# Shaping a minibinder against MhpR

MhpR is a DNA-binding transcriptional activator from Vibrio, and the sequence used here may be just one domain of it. Our site spans helices and loops, mixing basic side chains with small polar and hydrophobic ones.

Target sequence: MRKNDQSISSYNLKPTRFTLDILELLVNQGIEGMNLKDIAEYFSLPRSTVHRYLTTLTESGWVESSGSVKAKIWKPSNHFIKLAFSYRNAVREQIETVKAEYKDLTGEDLQDV

Starting binder, 79 residues: NEIIEELEFVEELAEEVIELIDKGKIEDAAYDIDFIIQLYKKLEAEVKEENEEEKERLLKKLGILIEKLIEALKAKASQ

Predicted complex (target, then binder):
Amino acid sequence: MRKNDQSISSYNLKPTRFTLDILELLVNQGIEGMNLKDIAEYFSLPRSTVHRYLTTLTESGWVESSGSVKAKIWKPSNHFIKLAFSYRNAVREQIETVKAEYKDLTGEDLQDV
Amino acid sequence: NEIIEELEFVEELAEEVIELIDKGKIEDAAYDIDFIIQLYKKLEAEVKEENEEEKERLLKKLGILIEKLIEALKAKASQ
Repeated sequence: MRKNDQSISSYNLKPTRFTLDILELLVNQGIEGMNLKDIAEYFSLPRSTVHRYLTTLTESGWVESSGSVKAKIWKPSNHFIKLAFSYRNAVREQIETVKAEYKDLTGEDLQDV
Repeated sequence: NEIIEELEFVEELAEEVIELIDKGKIEDAAYDIDFIIQLYKKLEAEVKEENEEEKERLLKKLGILIEKLIEALKAKASQ
């Protein structure tokens, strides 16, 4: 029960933050994706460190890569994209429910924001 | 050859860890060295299947670089 694991390393959330930041960068980059060099320069991190983070993101299913070793491009995975659309569709369904209730009560379509 | 390109790429990654060590970022360097060792082991298995002299030379060069990184990390950590 004694905590021998209260070392500074047990508080290190930098890798977690950087993996989330990398994912967000890739999403905002568009469909072209980014290579390792450009990602590393964006965060001012060594390519070895960024490659380690990208490997974690890939193994966890959040990003995917394509291309040869020297021309590899990373982008958000199909799994990530499907998950984002699932949430967007849930919001859209909620909006349609509200529109239907308005029409039932008033006889009019709720069209304008 | 893709294996040769990968050996050269991992060597480049290993060279960049020197900056982390020089800056005293010991924990970050240790994580990156461990990652590079994992890449090395995967490449070692592939190279031994092919028995090709150039790939064996590059693999040996990478192994020596990794040993130097470990020694440099230990030296910096003891300061």

The binder's first helix meets target L36, P46, R47, S48, H51, V69 and K70, while its second meets target K14, S48, T49, H51, R52 and T55. Every structure and every change in binding here comes from computation, with nothing measured. Each design is made from the running best, initially the starting binder, and compared with it.

## 1. E6K, E12Y and D32N

What do E6K, E12Y and D32N do to affinity? They lower it sharply, by prediction. Originally, binder E6 grazes target V69, binder E12 forms a salt bridge with target R47, and binder D32 hydrogen-bonds to target S48 and T49 while pairing with R52. The variant cannot be placed reliably. Removing acids opposite a basic site is a plausible cause, though we cannot single out one substitution.

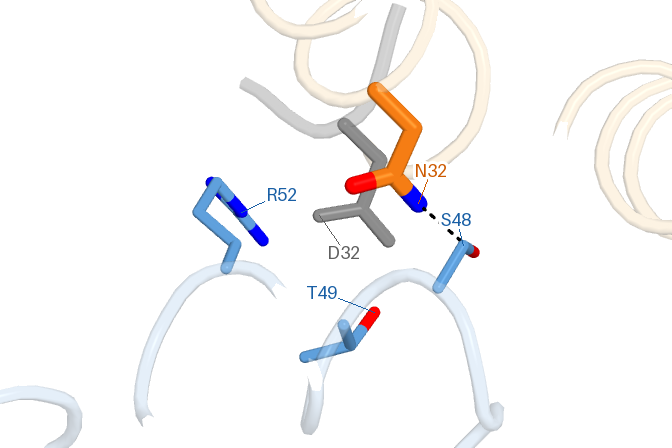
D32N beside target S48, T49 and R52, with the old side chain gray, the new one orange and target residues blue. Dashes in these pictures mark polar contacts in a single prediction; only those that persist from model to model count as bonds in the text.

## 2. E2F

Does E2F weaken the binder's hold? Yes, the predicted hold is reduced. Binder E2 only brushes target V69, and the phenylalanine finds no lasting partner. So small a change in contact does little to explain the loss.

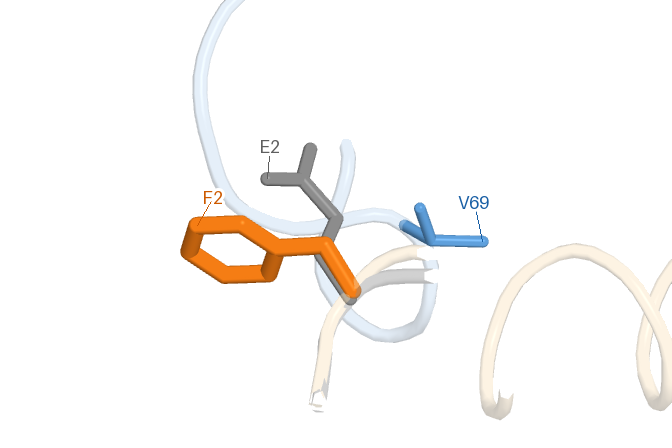
E2F with target V69.

## 3. E5W, F9A and E16K

Do E5W, F9A and E16K hurt or help? Together they hurt predicted binding badly. Beforehand, binder E5 rests against target K70, binder F9 against target L36, H51 and V69, and binder E16 engages both the charge and the backbone of target R47. Afterwards, no dependable arrangement emerges. Lysine facing arginine could be repelled, and alanine offers little packing surface, but these effects are not separated.

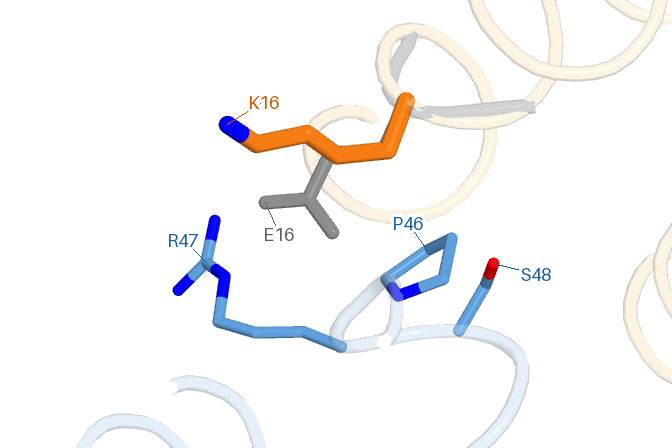
E16K, laid onto the earlier design's pose, with target P46, R47 and S48.

## 4. F9S, E27T and Y31W

With F9S, E27T and Y31W, is the complex more or less stable? It is computed to be far less stable. Serine replaces the ring that meets target L36, H51 and V69. Binder E27 has only a glancing contact with target N12 to lose, while binder Y31 lies against target R52. The new geometry is uncertain, so lost hydrophobic packing is only one candidate explanation.

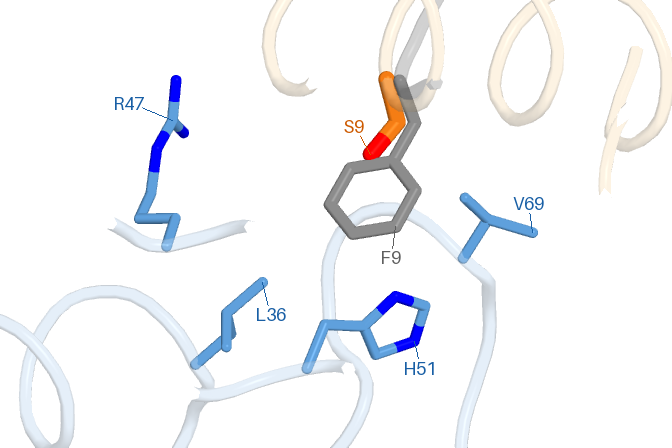
F9S with target L36, R47, H51 and V69.

## 5. L65K

How does L65K alter recognition of the target? Predicted recognition is essentially unchanged. Neither leucine nor lysine makes steady target contact from this spot on the binder's third helix. Binder E5 picks up packing against target V69 without evident benefit, and the starting binder remains the running best.

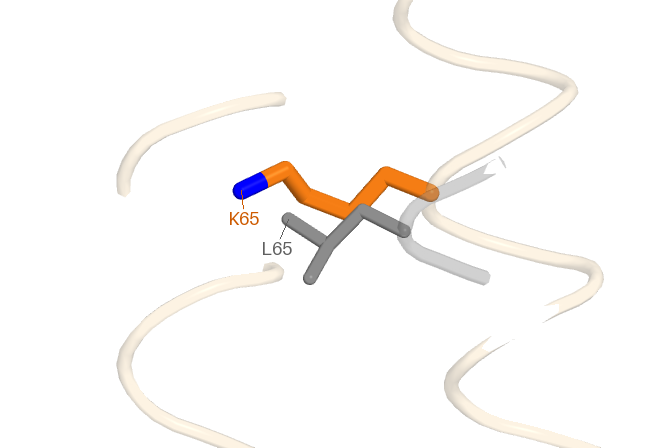
L65K, with no target residue near enough to draw.

## 6. E12D

What does E12D do to affinity? It lowers the predicted affinity. Aspartate keeps the salt bridge to target R47 despite being one methylene shorter. Elsewhere, binder D32 loses its hydrogen bond to the backbone of target T49. Perhaps keeping the bridge with a shorter reach strains the fit of the neighbouring helix.

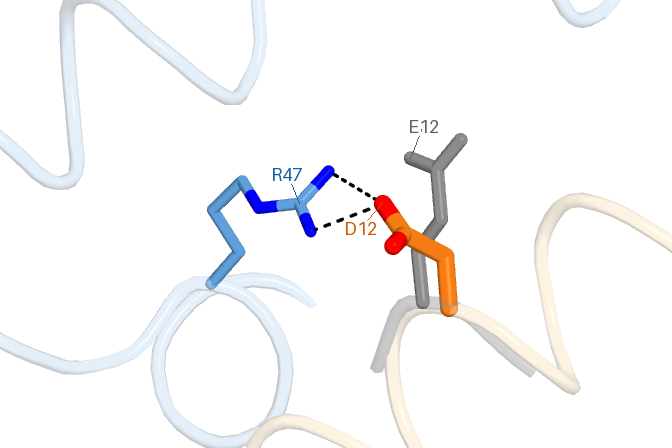
E12D with target R47.

## 7. F35N

Does F35N loosen the binder's grip? Yes, the modelled grip is weaker. From the second helix, binder F35 covers target H51, R52 and T55, whereas asparagine reaches only R52. Binder E5 also leaves target K70. New contacts appear, including binder L39 with target H51 and binder K42 with target E59, but they apparently cannot replace a broad aromatic face.

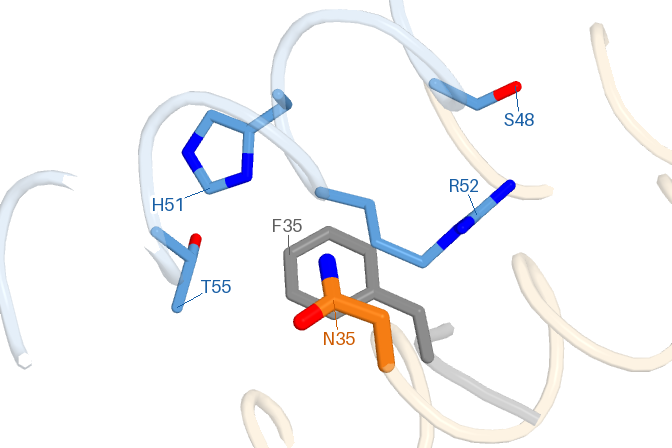
F35N with target S48, H51, R52 and T55.

## 8. E5D, E16D and E52D

Would you say E5D, E16D and E52D hurt or help? They help predicted binding, and this design becomes the running best. Binder D5 keeps the packing against target K70 and adds V69. Binder D16 retains the salt bridge, packing and backbone hydrogen bond with target R47. Binder position 52, in a loop, has no steady target contact either way. Shorter acids have less flexibility to lose on binding, which may contribute, but the gain belongs to the group.

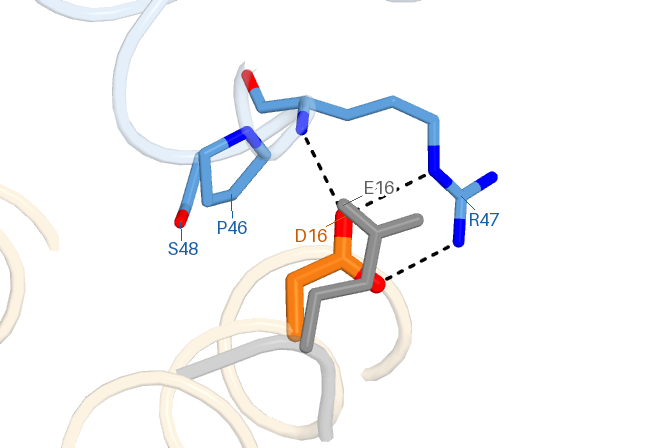
E16D with target P46, R47 and S48.

## 9. L13K

If L13K goes in, is the complex more or less stable? Much less stable, according to the prediction. Binder L13, on the first helix, nestles against target R47, S48 and H51. With lysine there, no convincing bound arrangement is found. A positive charge is probably costly in this close-packed spot, especially beside an arginine.

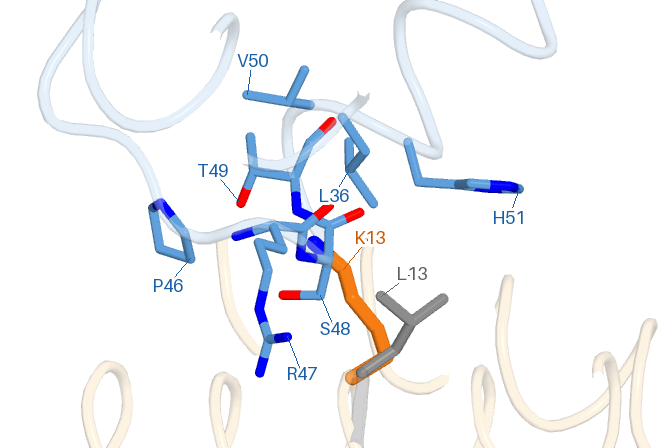
L13K, laid onto the earlier design's pose, with target L36, P46, R47, S48, T49, V50 and H51.

## 10. F9Q, D16Y and D28W

How do F9Q, D16Y and D28W alter recognition? Predicted recognition worsens greatly. The binder gives up the F9 ring and the acids D16 and D28, which pair with target R47 and K14 respectively. Its placement becomes too uncertain to read new contacts. Lost charge pairing, added bulk and poorer packing could each play a part.

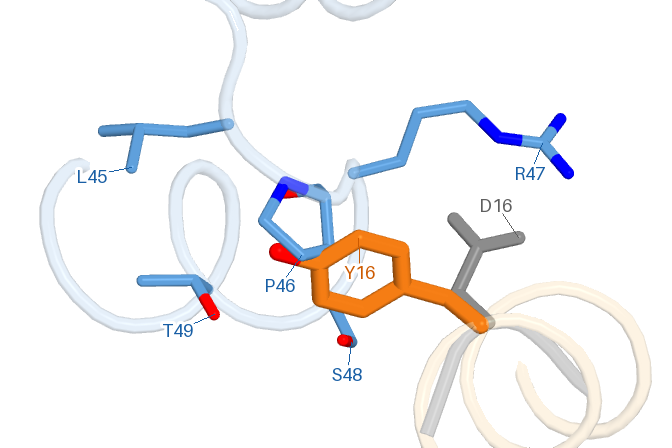
D16Y, laid onto the earlier design's pose, with target L45, P46, R47, S48 and T49.

## 11. E12Q, L20Y and D28E

What happens to affinity with E12Q, L20Y and D28E? The computed affinity falls steeply. Binder Y20 keeps leucine's contact with target P46 and adds packing and a hydrogen bond to target T49. However, binder Q12 merely skims target R47, and binder E28 leaves target K14 for a faint contact with R52. Those salt bridges vanish, as does one between binder E8 and target K70. A design can gain a hydrogen bond and still lose overall.

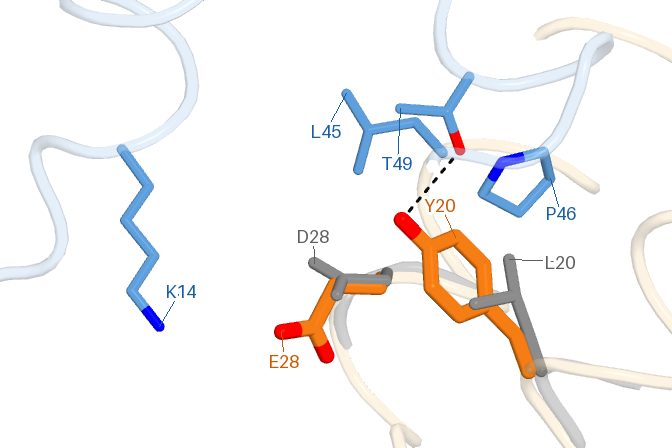
L20Y and D28E with target K14, L45, P46 and T49.

## 12. A72K

Does A72K reduce the binder's hold? No, the expected hold is about the same, and the substitution is not kept. Neither residue engages the target from the binder's third helix. The bridge from binder E8 to target K70 disappears here too, suggesting that it contributes little by itself.

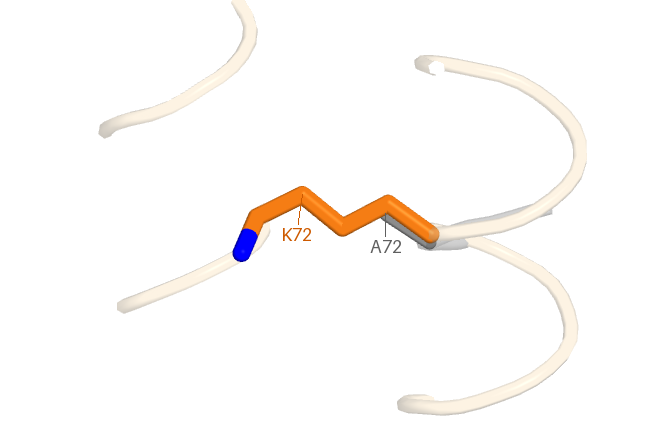
A72K, with no target residue close enough to show.

## 13. F9L

Does F9L hurt or help? It helps predicted binding and joins the running best. Phenylalanine touches target L36, H51 and V69, while leucine keeps only V69, so the contacts alone do not explain the gain. A smaller side chain that is still hydrophobic may let the helix settle more comfortably. Alanine, serine and glutamine here all fare poorly, though always alongside other substitutions.

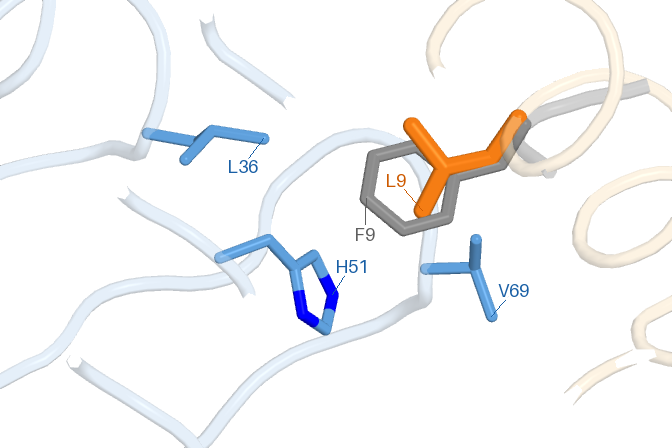
F9L with target L36, H51 and V69.

## 14. V17M

Would V17M make the complex more or less stable? It is modelled as about equally stable, so valine stays. Binder V17 grazes target S48, and methionine packs against it more fully. Binder Y31 also gains contacts with target T49, R52 and Y53, but binder D16 loses its packing and backbone hydrogen bond with target R47. The gains and losses may cancel.

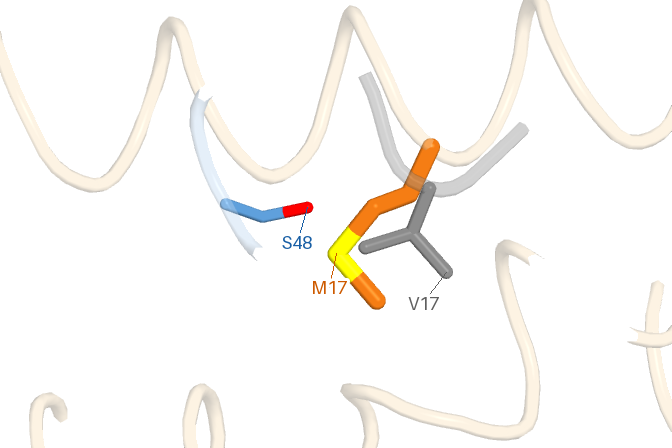
V17M with target S48.

## 15. E12S

How does E12S change recognition? Predicted recognition holds steady, and the running best keeps glutamate. Serine trades the salt bridge with target R47 for hydrogen bonds to the same residue, while binder E2 gains packing against target S68. Recall that aspartate keeps the charge yet does worse: geometry may matter more than charge at binder position 12.

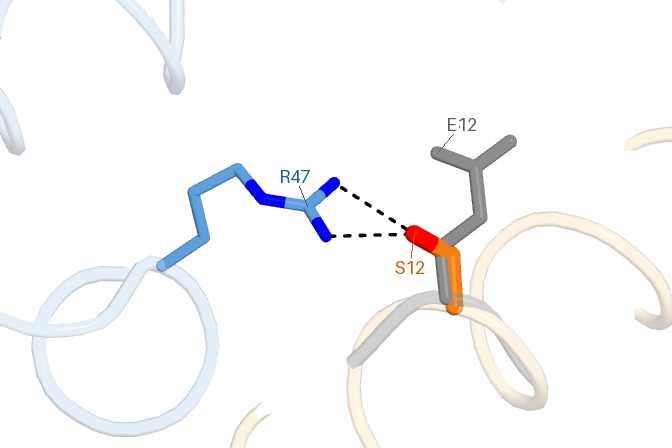
E12S with target R47.

## 16. V17G

What does V17G do to affinity? It lowers it in the prediction. Both residues make only marginal contact with target S48, and binder E2 gains a contact with target S68, so the interface offers no clear explanation. Glycine may destabilise the binder's first helix, which would fit with methionine being tolerated here.

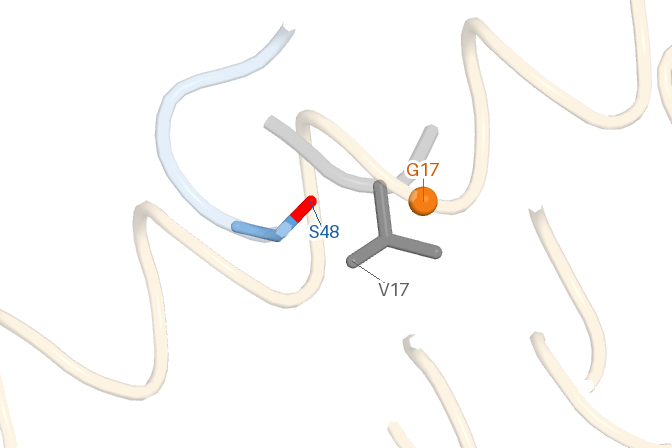
V17G with target S48.

## 17. E2Y, L13V and I36N

Do E2Y, L13V and I36N weaken the hold? Yes, the predicted hold is far weaker. In the running best, binder E2 hydrogen-bonds to the backbone of target V69, and tyrosine loses this. Binder V13 keeps target R47 and S48 but misses H51, and binder N36 loses isoleucine's light touch on target S48.

The binder shifts, gaining contacts with target H51 and W74 while losing others with K70, R47 and the T49 backbone. Poorer packing could drive that movement, but no substitution can be blamed alone.

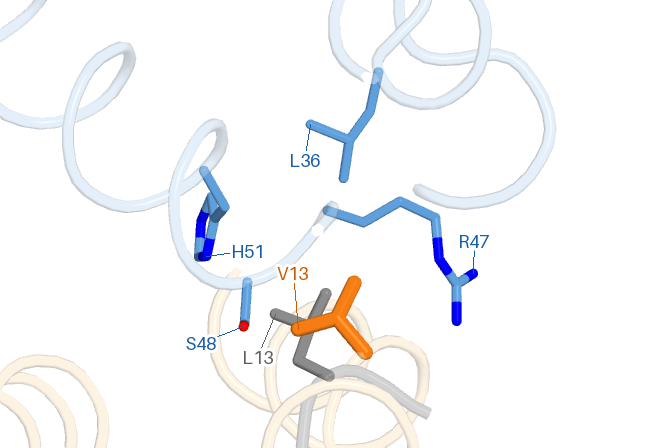
L13V with target L36, R47, S48 and H51.

## 18. F35Y

Would you expect F35Y to hurt or help? It helps predicted binding and is carried forward. Tyrosine preserves the ring's packing against target H51, R52 and T55, and adds hydrogen bonds to T55 and to H51, including its backbone. Unlike asparagine, it offers a polar group without giving up the aromatic surface, which probably explains the gain.

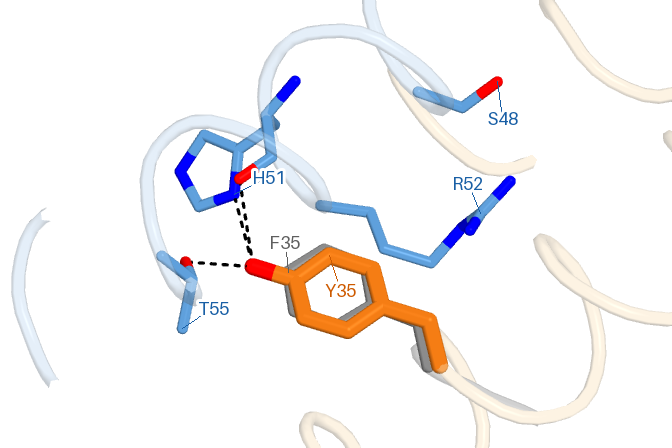
F35Y with target S48, H51, R52 and T55.

## What the target wants

Design 18 is the best overall, carrying E5D, F9L, E16D, F35Y and E52D. It is predicted to bind far better than the starting binder, with a confidently modelled interface.

Final sequence: NEIIDELELVEELAEDVIELIDKGKIEDAAYDIDYIIQLYKKLEAEVKEENDEEKERLLKKLGILIEKLIEALKAKASQ

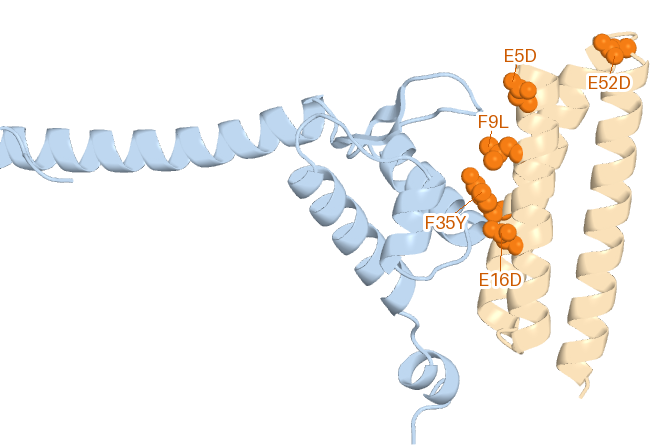
The whole final complex, with the target pale blue, the binder pale orange and side chains that differ from the start as orange spheres.

The predictions favor hydrophobic packing flanked by acids. The clearest evidence comes from single substitutions: leucine at binder position 13 against target R47, S48 and H51, leucine at binder position 9 beside target V69, and tyrosine at binder position 35 across target H51, R52 and T55.

Around these, the favored design pairs binder D16, D28 and D32 with target R47, K14 and R52 respectively, with D32 also hydrogen-bonding to target S48 and T49. Binder D5 lies against target V69 and K70, and binder L20 against target P46. These positions change only in groups, so their individual importance is less certain. At binder position 12, glutamate and serine serve about equally.

On the binder, the predictions argue against lysine at 13, asparagine at 35, aspartate at 12, glycine at 17 and phenylalanine at 2, and against combinations that strip acids from the face meeting this basic site.